How can a small helical protein grip a surface that mixes exposed hydrophobic side chains, scattered charges and open loop backbone? It has to cover the greasy parts while giving the polar groups suitable partners. The target here is the ATP-binding component of a high-affinity zinc ABC transporter from Blochmannia, and the binder is a 90-residue miniprotein. All structures and binding outcomes are model predictions, with nothing measured at the bench.

Target sequence: MMTLYNLIAGYCGRNVSPSVSGRIKYGSMIAIIGPNGIGKSTLLKTLAGLLPPVSGRLEFGKKGRPRMGYLPQNRNIDPYFPLTVFDVVSMGCWPRINLLKRLNQHQRAVIWRALGQVKLLNVLNQYIETLSGGQVQRMLFARILAQQASLILLDEPFQGIDINTCKIMIRAVNLLCRRGCTVIAALHNNNEFITEYFPNTLLLTCSRSIWNSSI

Starting binder: MKKRKFRKRVRRVIKNALRRFQKAYVEAKRAKEKGGLNLREVLESAENIVKELRAKLAKVFKKISKKSIERFKDFMSLLKQDFKLWLRWD

This is the structural model for those sequences.
Amino acid sequence: MMTLYNLIAGYCGRNVSPSVSGRIKYGSMIAIIGPNGIGKSTLLKTLAGLLPPVSGRLEFGKKGRPRMGYLPQNRNIDPYFPLTVFDVVSMGCWPRINLLKRLNQHQRAVIWRALGQVKLLNVLNQYIETLSGGQVQRMLFARILAQQASLILLDEPFQGIDINTCKIMIRAVNLLCRRGCTVIAALHNNNEFITEYFPNTLLLTCSRSIWNSSI
Amino acid sequence: MKKRKFRKRVRRVIKNALRRFQKAYVEAKRAKEKGGLNLREVLESAENIVKELRAKLAKVFKKISKKSIERFKDFMSLLKQDFKLWLRWD
Repeated sequence: MMTLYNLIAGYCGRNVSPSVSGRIKYGSMIAIIGPNGIGKSTLLKTLAGLLPPVSGRLEFGKKGRPRMGYLPQNRNIDPYFPLTVFDVVSMGCWPRINLLKRLNQHQRAVIWRALGQVKLLNVLNQYIETLSGGQVQRMLFARILAQQASLILLDEPFQGIDINTCKIMIRAVNLLCRRGCTVIAALHNNNEFITEYFPNTLLLTCSRSIWNSSI
Repeated sequence: MKKRKFRKRVRRVIKNALRRFQKAYVEAKRAKEKGGLNLREVLESAENIVKELRAKLAKVFKKISKKSIERFKDFMSLLKQDFKLWLRWD
């Protein structure tokens, strides 16, 4: 279980988020919700350890820090980069590769499975310049899947993409959670997936944070 | 230069930089296992690889727009964030 003790996210000693105290059960799906600019992204980066907290602390329990993957909100990739879909997704396997080793059969299977989950197997050898915006998003998500992390942090993963891509991604996220992965997603207040897919929410307001759990 | 030959050359430069990134990660992981990991030095090394790659792309491929170079920086920053997370694995 991941526990937050009066955690304030921010930059250079300046508070950005309200104080957050509470527990995140491993294997759950949690939505951090609130208006843009309230500190959702900053809080995610702090939970990931990419940004130190302004104050408070974060504890991970007896098993220690989980293996984390992070999908940032700003996912710019130059379409003129001559990388294939396979090249990009295979980077997710890097934490498991020793020096002087190539991708083995197991790692290739992991990449294939990740691409299958986001319905991109048919374009695995295509250059990313040929992909739609929705396909690029699914490719970057597959890169996270290939890491086989036990906790993933998703910053506005459904914003600005087509509904079919959203459906593919949310099915993949739900399947991960059912297999024991912890999912923490920053979503806008009006996101249509909150009610159906995120029974646990953390609402951020200017003055406070509010946990809510639906059955 | 024809688009196909230009693309192959850019691909080779990028793949070489990615191999250097991967090697830097493996070396940092090895140092962590020995109790000698300096995260600041590892991230500086990764940043230097990004700077060298960006310089190579700008010199060899004068047609690469400033916008494309900025987007390349954003993608490589994604990999650097991944390094921070992955070095805390285990």

The binder meets the target through helix 1, helix 3 and a short tail. Each round edits the incumbent, meaning the best design so far, and is judged against it. Edits always refer to binder residues, and target residues are marked as such.

Problem: Round 1 makes F72D and Q81F in helix 3. What follows?

Solution: The design ranks lower. F72 rests against target F81, whereas aspartate finds no lasting partner. The new phenylalanine keeps the glutamine's contacts with target L50 and Y70 and adds P72. Lost hydrophobic cover at 72 may outweigh that gain, but the edits are not tested separately.

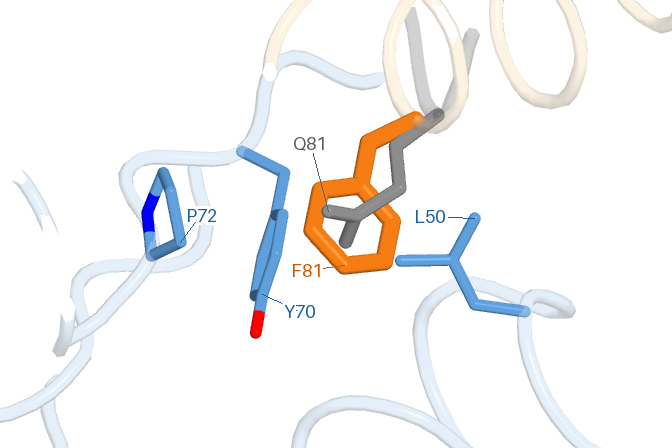
Q81F beside target L50, Y70 and P72, with the old side chain gray, the new one orange and target residues blue. Each close-up shows one of several predicted models, with close polar atoms joined by dashes; some don't hold up in repeat predictions, and the text doesn't count them.

Problem: Round 2 combines V10A and K23E in helix 1 with F75W in helix 3. How does it fare?

Solution: Predicted affinity is essentially unchanged. Alanine only grazes target P82, which valine covered, and position 23 has no steady partner either way. Tryptophan keeps target I77 but trades L83 and M91 for F81, V88 and I128, so the larger ring brings different contacts without a net gain for this combination.

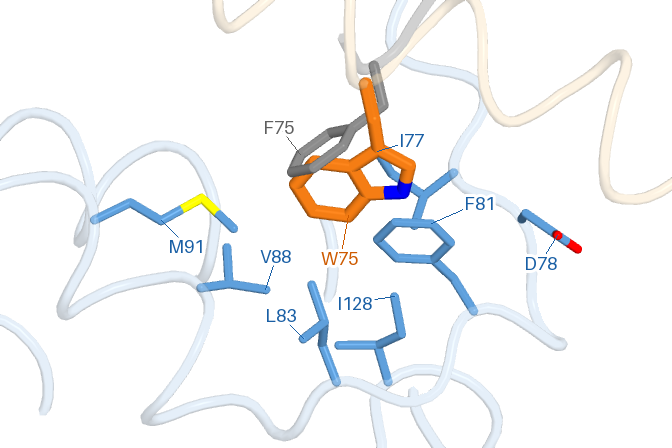
F75W among target I77, F81, L83, V88, M91 and I128.

Problem: What does L18E in helix 1 do in round 3?

Solution: It is disfavored by the calculation. Leucine lies against target M91 and W94, while glutamate keeps only W94, and binder K29 loses its hydrogen bond to the backbone of target P95. A carboxylate probably pays too much to shed water beside these nonpolar groups.

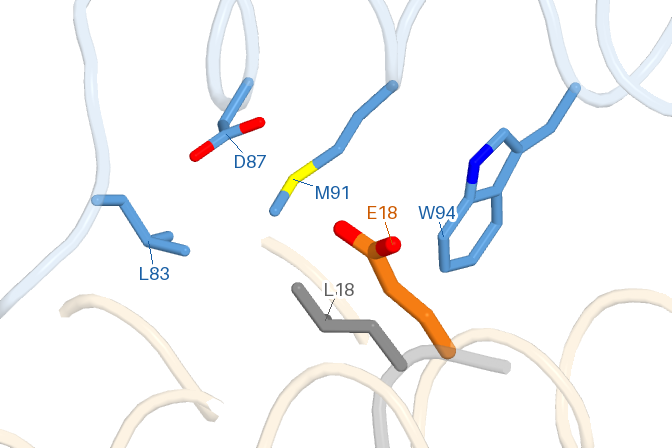
L18E near target L83, D87, M91 and W94.

Problem: Round 4 pairs R7F in helix 1 with W89L and D90Q in the tail. What is the result?

Solution: Predicted affinity decreases. Phenylalanine still touches target P82 and Y127 but cannot form arginine's salt bridge with E129. W89 contacts target R67, P95, Q147 and A149 and hydrogen bonds to the M68 backbone; leucine retains only R67. D90Q removes the salt bridge to target R67. Any of these losses could contribute.

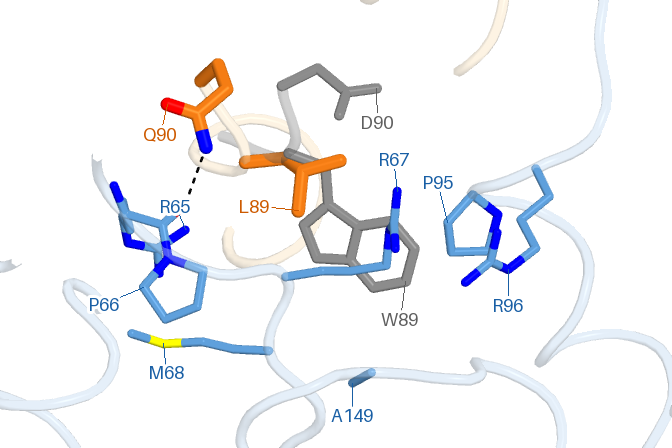
W89L and D90Q near target R65, R67, M68, P95 and A149.

Problem: Round 5 introduces R11E and K15S in helix 1. How do they compare?

Solution: The design is predicted to bind more weakly. Both original residues form salt bridges with target D87, and both bridges go, as does R11's hydrogen bond to the target P82 backbone. Glutamate gains a hydrogen bond to target Y127, but positive charge seems the better match for this acidic neighborhood.

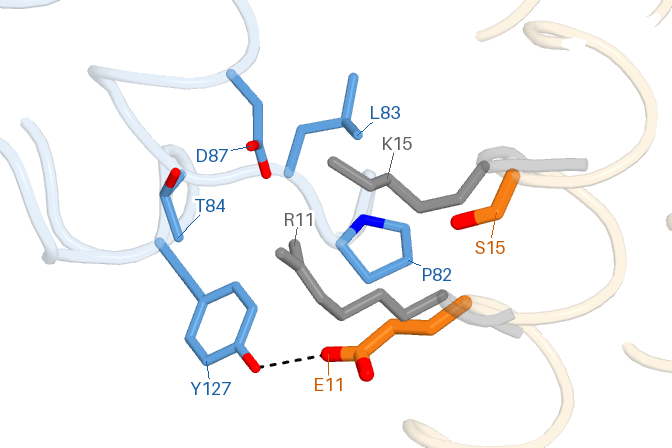
R11E and K15S near target P82, D87 and Y127.

Problem: What happens in round 6, with K29R in helix 1 and R71N in helix 3?

Solution: The pair is favored by the calculation and is carried forward. Lysine hydrogen bonds to the backbone of target P95, while arginine's branched tip reaches the backbone of both W94 and I97. Asparagine adds a hydrogen bond to target D78 and a contact with N76. Binder R11 also gains a salt bridge to target E129. Better polar pairing is a plausible cause, though neither edit can claim it alone.

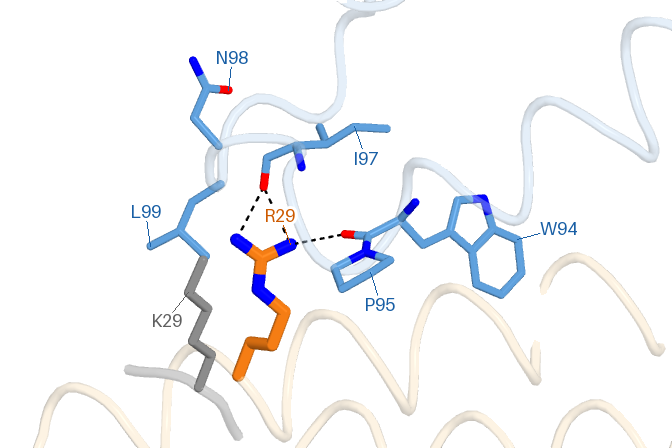
K29R beside target W94, P95 and I97.

Problem: Round 7 tries R11K and L18V in helix 1, plus F75W. Where does it rank?

Solution: It ranks far lower. Lysine pairs with target D87, giving up arginine's links to E129 and the Y80 backbone. Valine touches target W94 in place of F81 and L83, and tryptophan again leaves target M91. Since F75W appeared harmless in round 2, the helix 1 edits are reasonable suspects, although the background now differs.

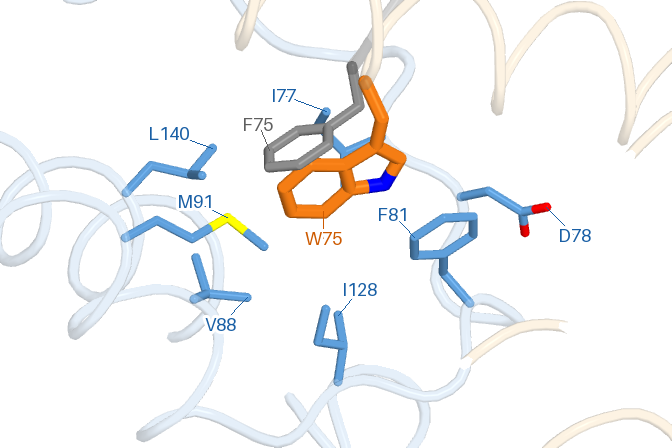
F75W among target I77, F81, V88, M91 and I128.

Problem: Round 8 places Q22F and V26I in helix 1 and R88L in helix 3. What is the effect?

Solution: Weaker binding is predicted. Phenylalanine extends from target W94 to I97 and N98, but position 26 loses target K101, and leucine at 88 loses the hydrogen bond to the target G49 backbone. The binder also shifts on the target, so the cause may not be local.

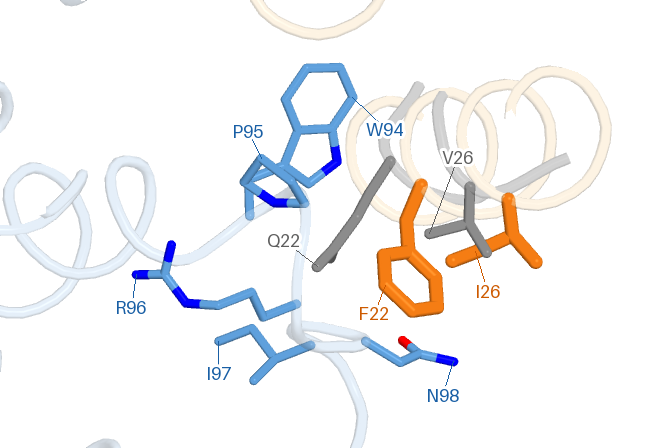
Q22F and V26I near target W94, I97 and N98, with the old binder laid onto the new pose.

Problem: Round 9 joins K3E and K15F in helix 1 with R88L. What does the model say?

Solution: Predicted affinity falls. Position 3 stays clear of the target, and F15 gains contacts with target L83 and D87 while binder L18 loses target F81 and L83. R88L removes a positive charge near target R65, which might seem helpful, but again sacrifices the hydrogen bond to target G49.

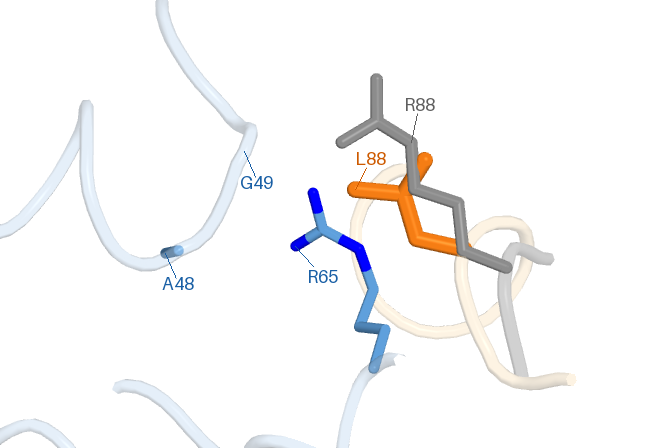
R88L beside target A48, G49 and R65.

Problem: Round 10 makes the single edit K84H in helix 3. How does it do?

Solution: The design is predicted to bind more tightly and becomes the incumbent. Both side chains lie against target L50, and histidine actually loses lysine's hydrogen bond to that residue's backbone. The contacts do not explain the gain; a compact, mostly neutral ring may simply suit a leucine neighbor better.

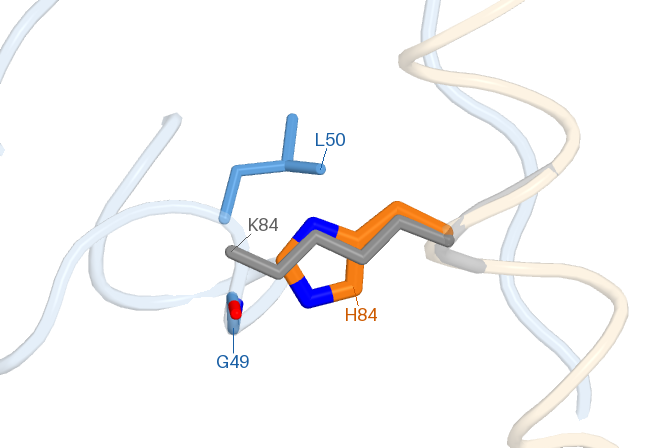
K84H beside target G49 and L50.

Problem: What comes of round 11, with R7Y in helix 1, I64Y in the loop before helix 3, and R88D?

Solution: Predicted affinity drops sharply. Both tyrosines touch target Y80, but binder positions 7 and 11 lose their salt bridges to target E129. Aspartate at 88 touches target R65 without forming a salt bridge and loses the bond to the target G49 backbone. Aromatic contact apparently cannot replace these polar links.

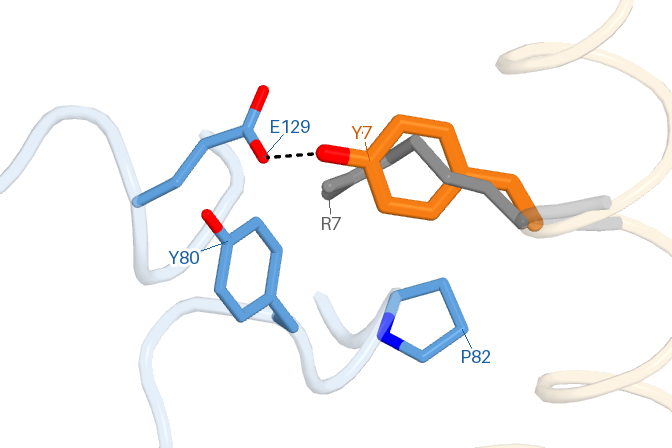
R7Y near target Y80, P82 and E129, with the old binder laid onto the new pose.

Problem: Round 12 combines R29E, I64E and, in helix 3, L85I. What is the outcome?

Solution: The combination is strongly disfavored. Glutamate cannot donate arginine's hydrogen bonds to the backbone of target W94 and I97, and it leaves the interface. Position 64 has no steady partner before or after. Isoleucine keeps target A48, L50 and Y70, exchanging G69 for M68. The reversal at 29 looks the likeliest cost.

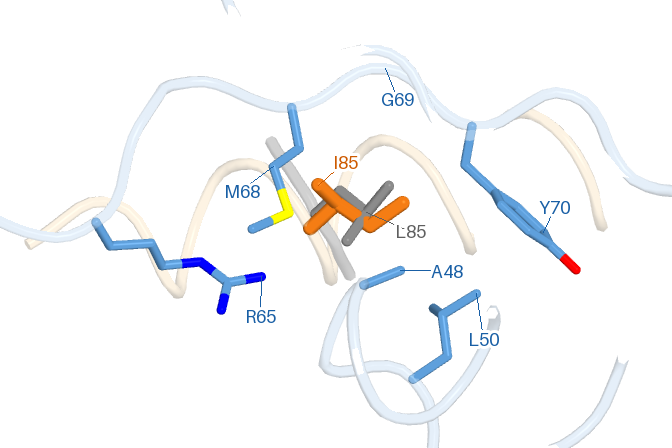
L85I among target A48, L50, M68, G69 and Y70.

Problem: Round 13 makes F72I, Q81D and L85I, all in helix 3. How do they fare?

Solution: Predicted affinity increases, and all three edits pass into the incumbent. I72 releases target Y80 but keeps D78 and F81, preserving cover that aspartate lost in round 1. D81 retains target L50 and leaves Y70, while I85 repeats its exchange of target G69 for M68. Binder M76 now reaches target F81, and binder R11 packs against target Y80. Subtle repacking may be responsible, and L85I evidently need not cause the decline of round 12.

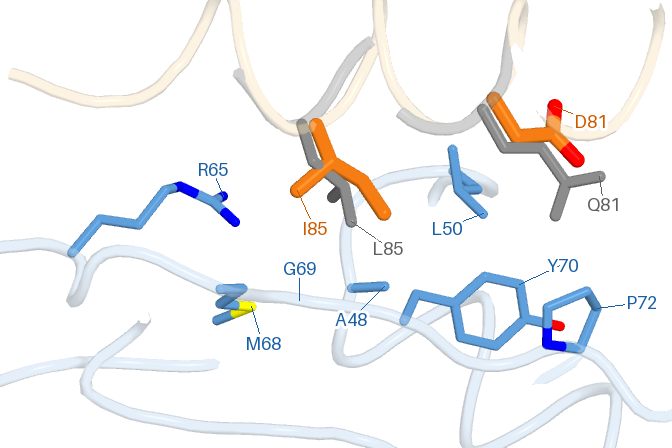
L85I and Q81D near target A48, L50, M68 and Y70.

Problem: Round 14 brings K15L and L18R together with F75W. What follows?

Solution: Much weaker binding is predicted. Position 15 loses its faint contact with target P82. Arginine at 18 abandons target F81 and L83 for W94, and tryptophan gives up target M91 while gaining L83 and V88. Acidic, smaller and basic replacements for L18 have each appeared in lower-ranked designs, suggesting that leucine's size and nonpolar character both matter.

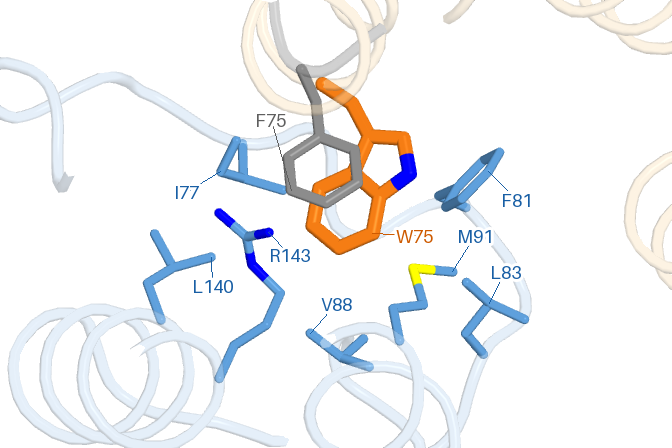
F75W among target I77, F81, L83, V88 and M91.

Problem: How does helix 1 respond to R7P and I14V in round 15?

Solution: The design ranks much lower. Proline loses target Y80 and the E129 salt bridge, and may distort the helix. Valine, a carbon shorter than isoleucine, keeps target F81 and P82 but misses Y80. Binder R11 also loses its hydrogen bonds to the backbone of target P79 and Y80, suggesting a looser hold on the whole loop.

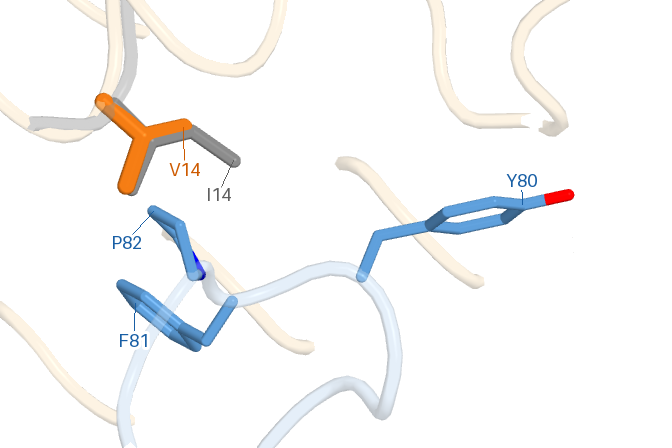
I14V beside target Y80, F81 and P82.

Problem: Round 16 combines R7K with D74N and W86A in helix 3. What is the verdict?

Solution: The calculation disfavors it. Lysine preserves the contacts with target Y80 and E129, and binder position 74 only brushes target N74 either way. W86 lies against target W94, P95 and Q147 and hydrogen bonds to Q147; alanine keeps only P95. Binder R29 also loses its bonds to the target backbone. Removing the indole is the most likely cause.

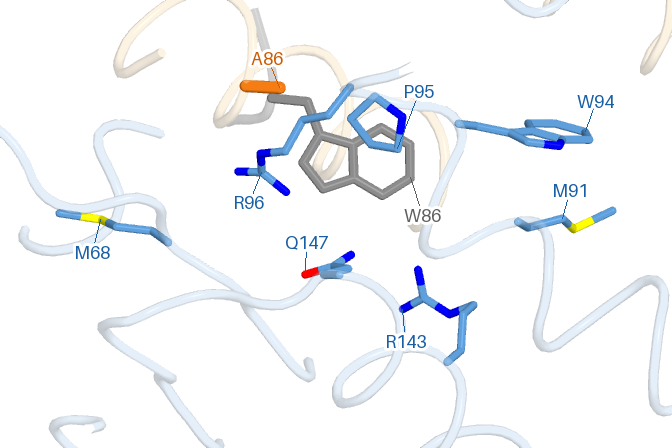
W86A near target W94, P95 and Q147.

Problem: What does R88K alone do in round 17?

Solution: Predicted affinity holds about level, and the incumbent stays. Lysine keeps the hydrogen bond to the target G49 backbone and the contact with R65, despite their like charges. Together with the leucine and aspartate variants, this suggests that a long hydrogen bond donor is what suits position 88.

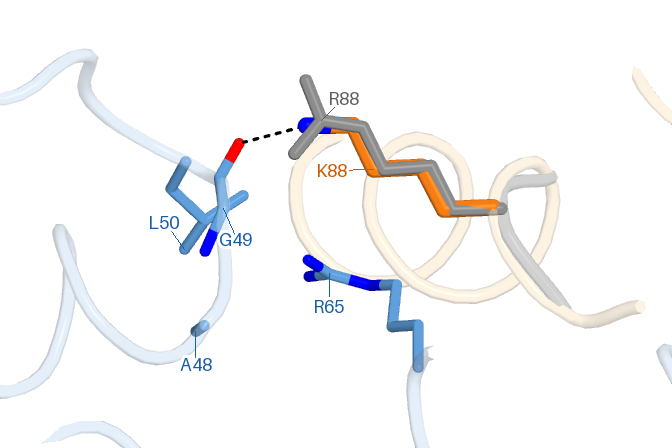
R88K beside target G49 and R65.

The best design is that of round 13, carrying K29R, R71N, F72I, Q81D, K84H and L85I. It ranks far above the start, and its predicted interface is confident.

Final binder: MKKRKFRKRVRRVIKNALRRFQKAYVEARRAKEKGGLNLREVLESAENIVKELRAKLAKVFKKISKKSIENIKDFMSLLKDDFHIWLRWD

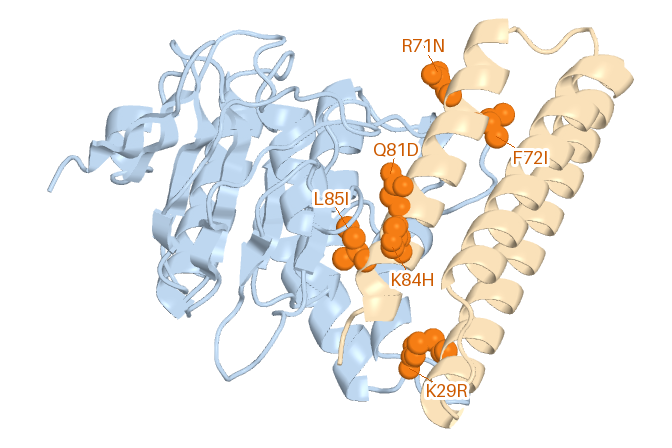
The final complex, with the target pale blue, the binder pale orange and side chains that differ from the start as orange spheres.

Against this target, the predictions favor a hydrophobic center ringed by well-placed polar groups, though many positions were edited only in combination. Binder I14, L18, I72 and F75 supply nonpolar cover around target F81, and I85 sits against target A48, L50, M68 and Y70. Binder W86 and W89 offer broad rings near target P95 and Q147. Histidine is preferred to lysine at binder position 84, and the small polar N71 and D81 fit at the edges.

The favored polar pattern has basic residues at binder positions 7 and 11 facing target E129, arginine at 29 reaching the target W94 and I97 backbone, and arginine or lysine at 88 reaching the target G49 backbone. Binder D82 and D90 pair with target R143 and R67. The predictions argue against putting charge at 18, shrinking the hydrophobic anchors, or trading these hydrogen bond donors for acidic or nonpolar side chains.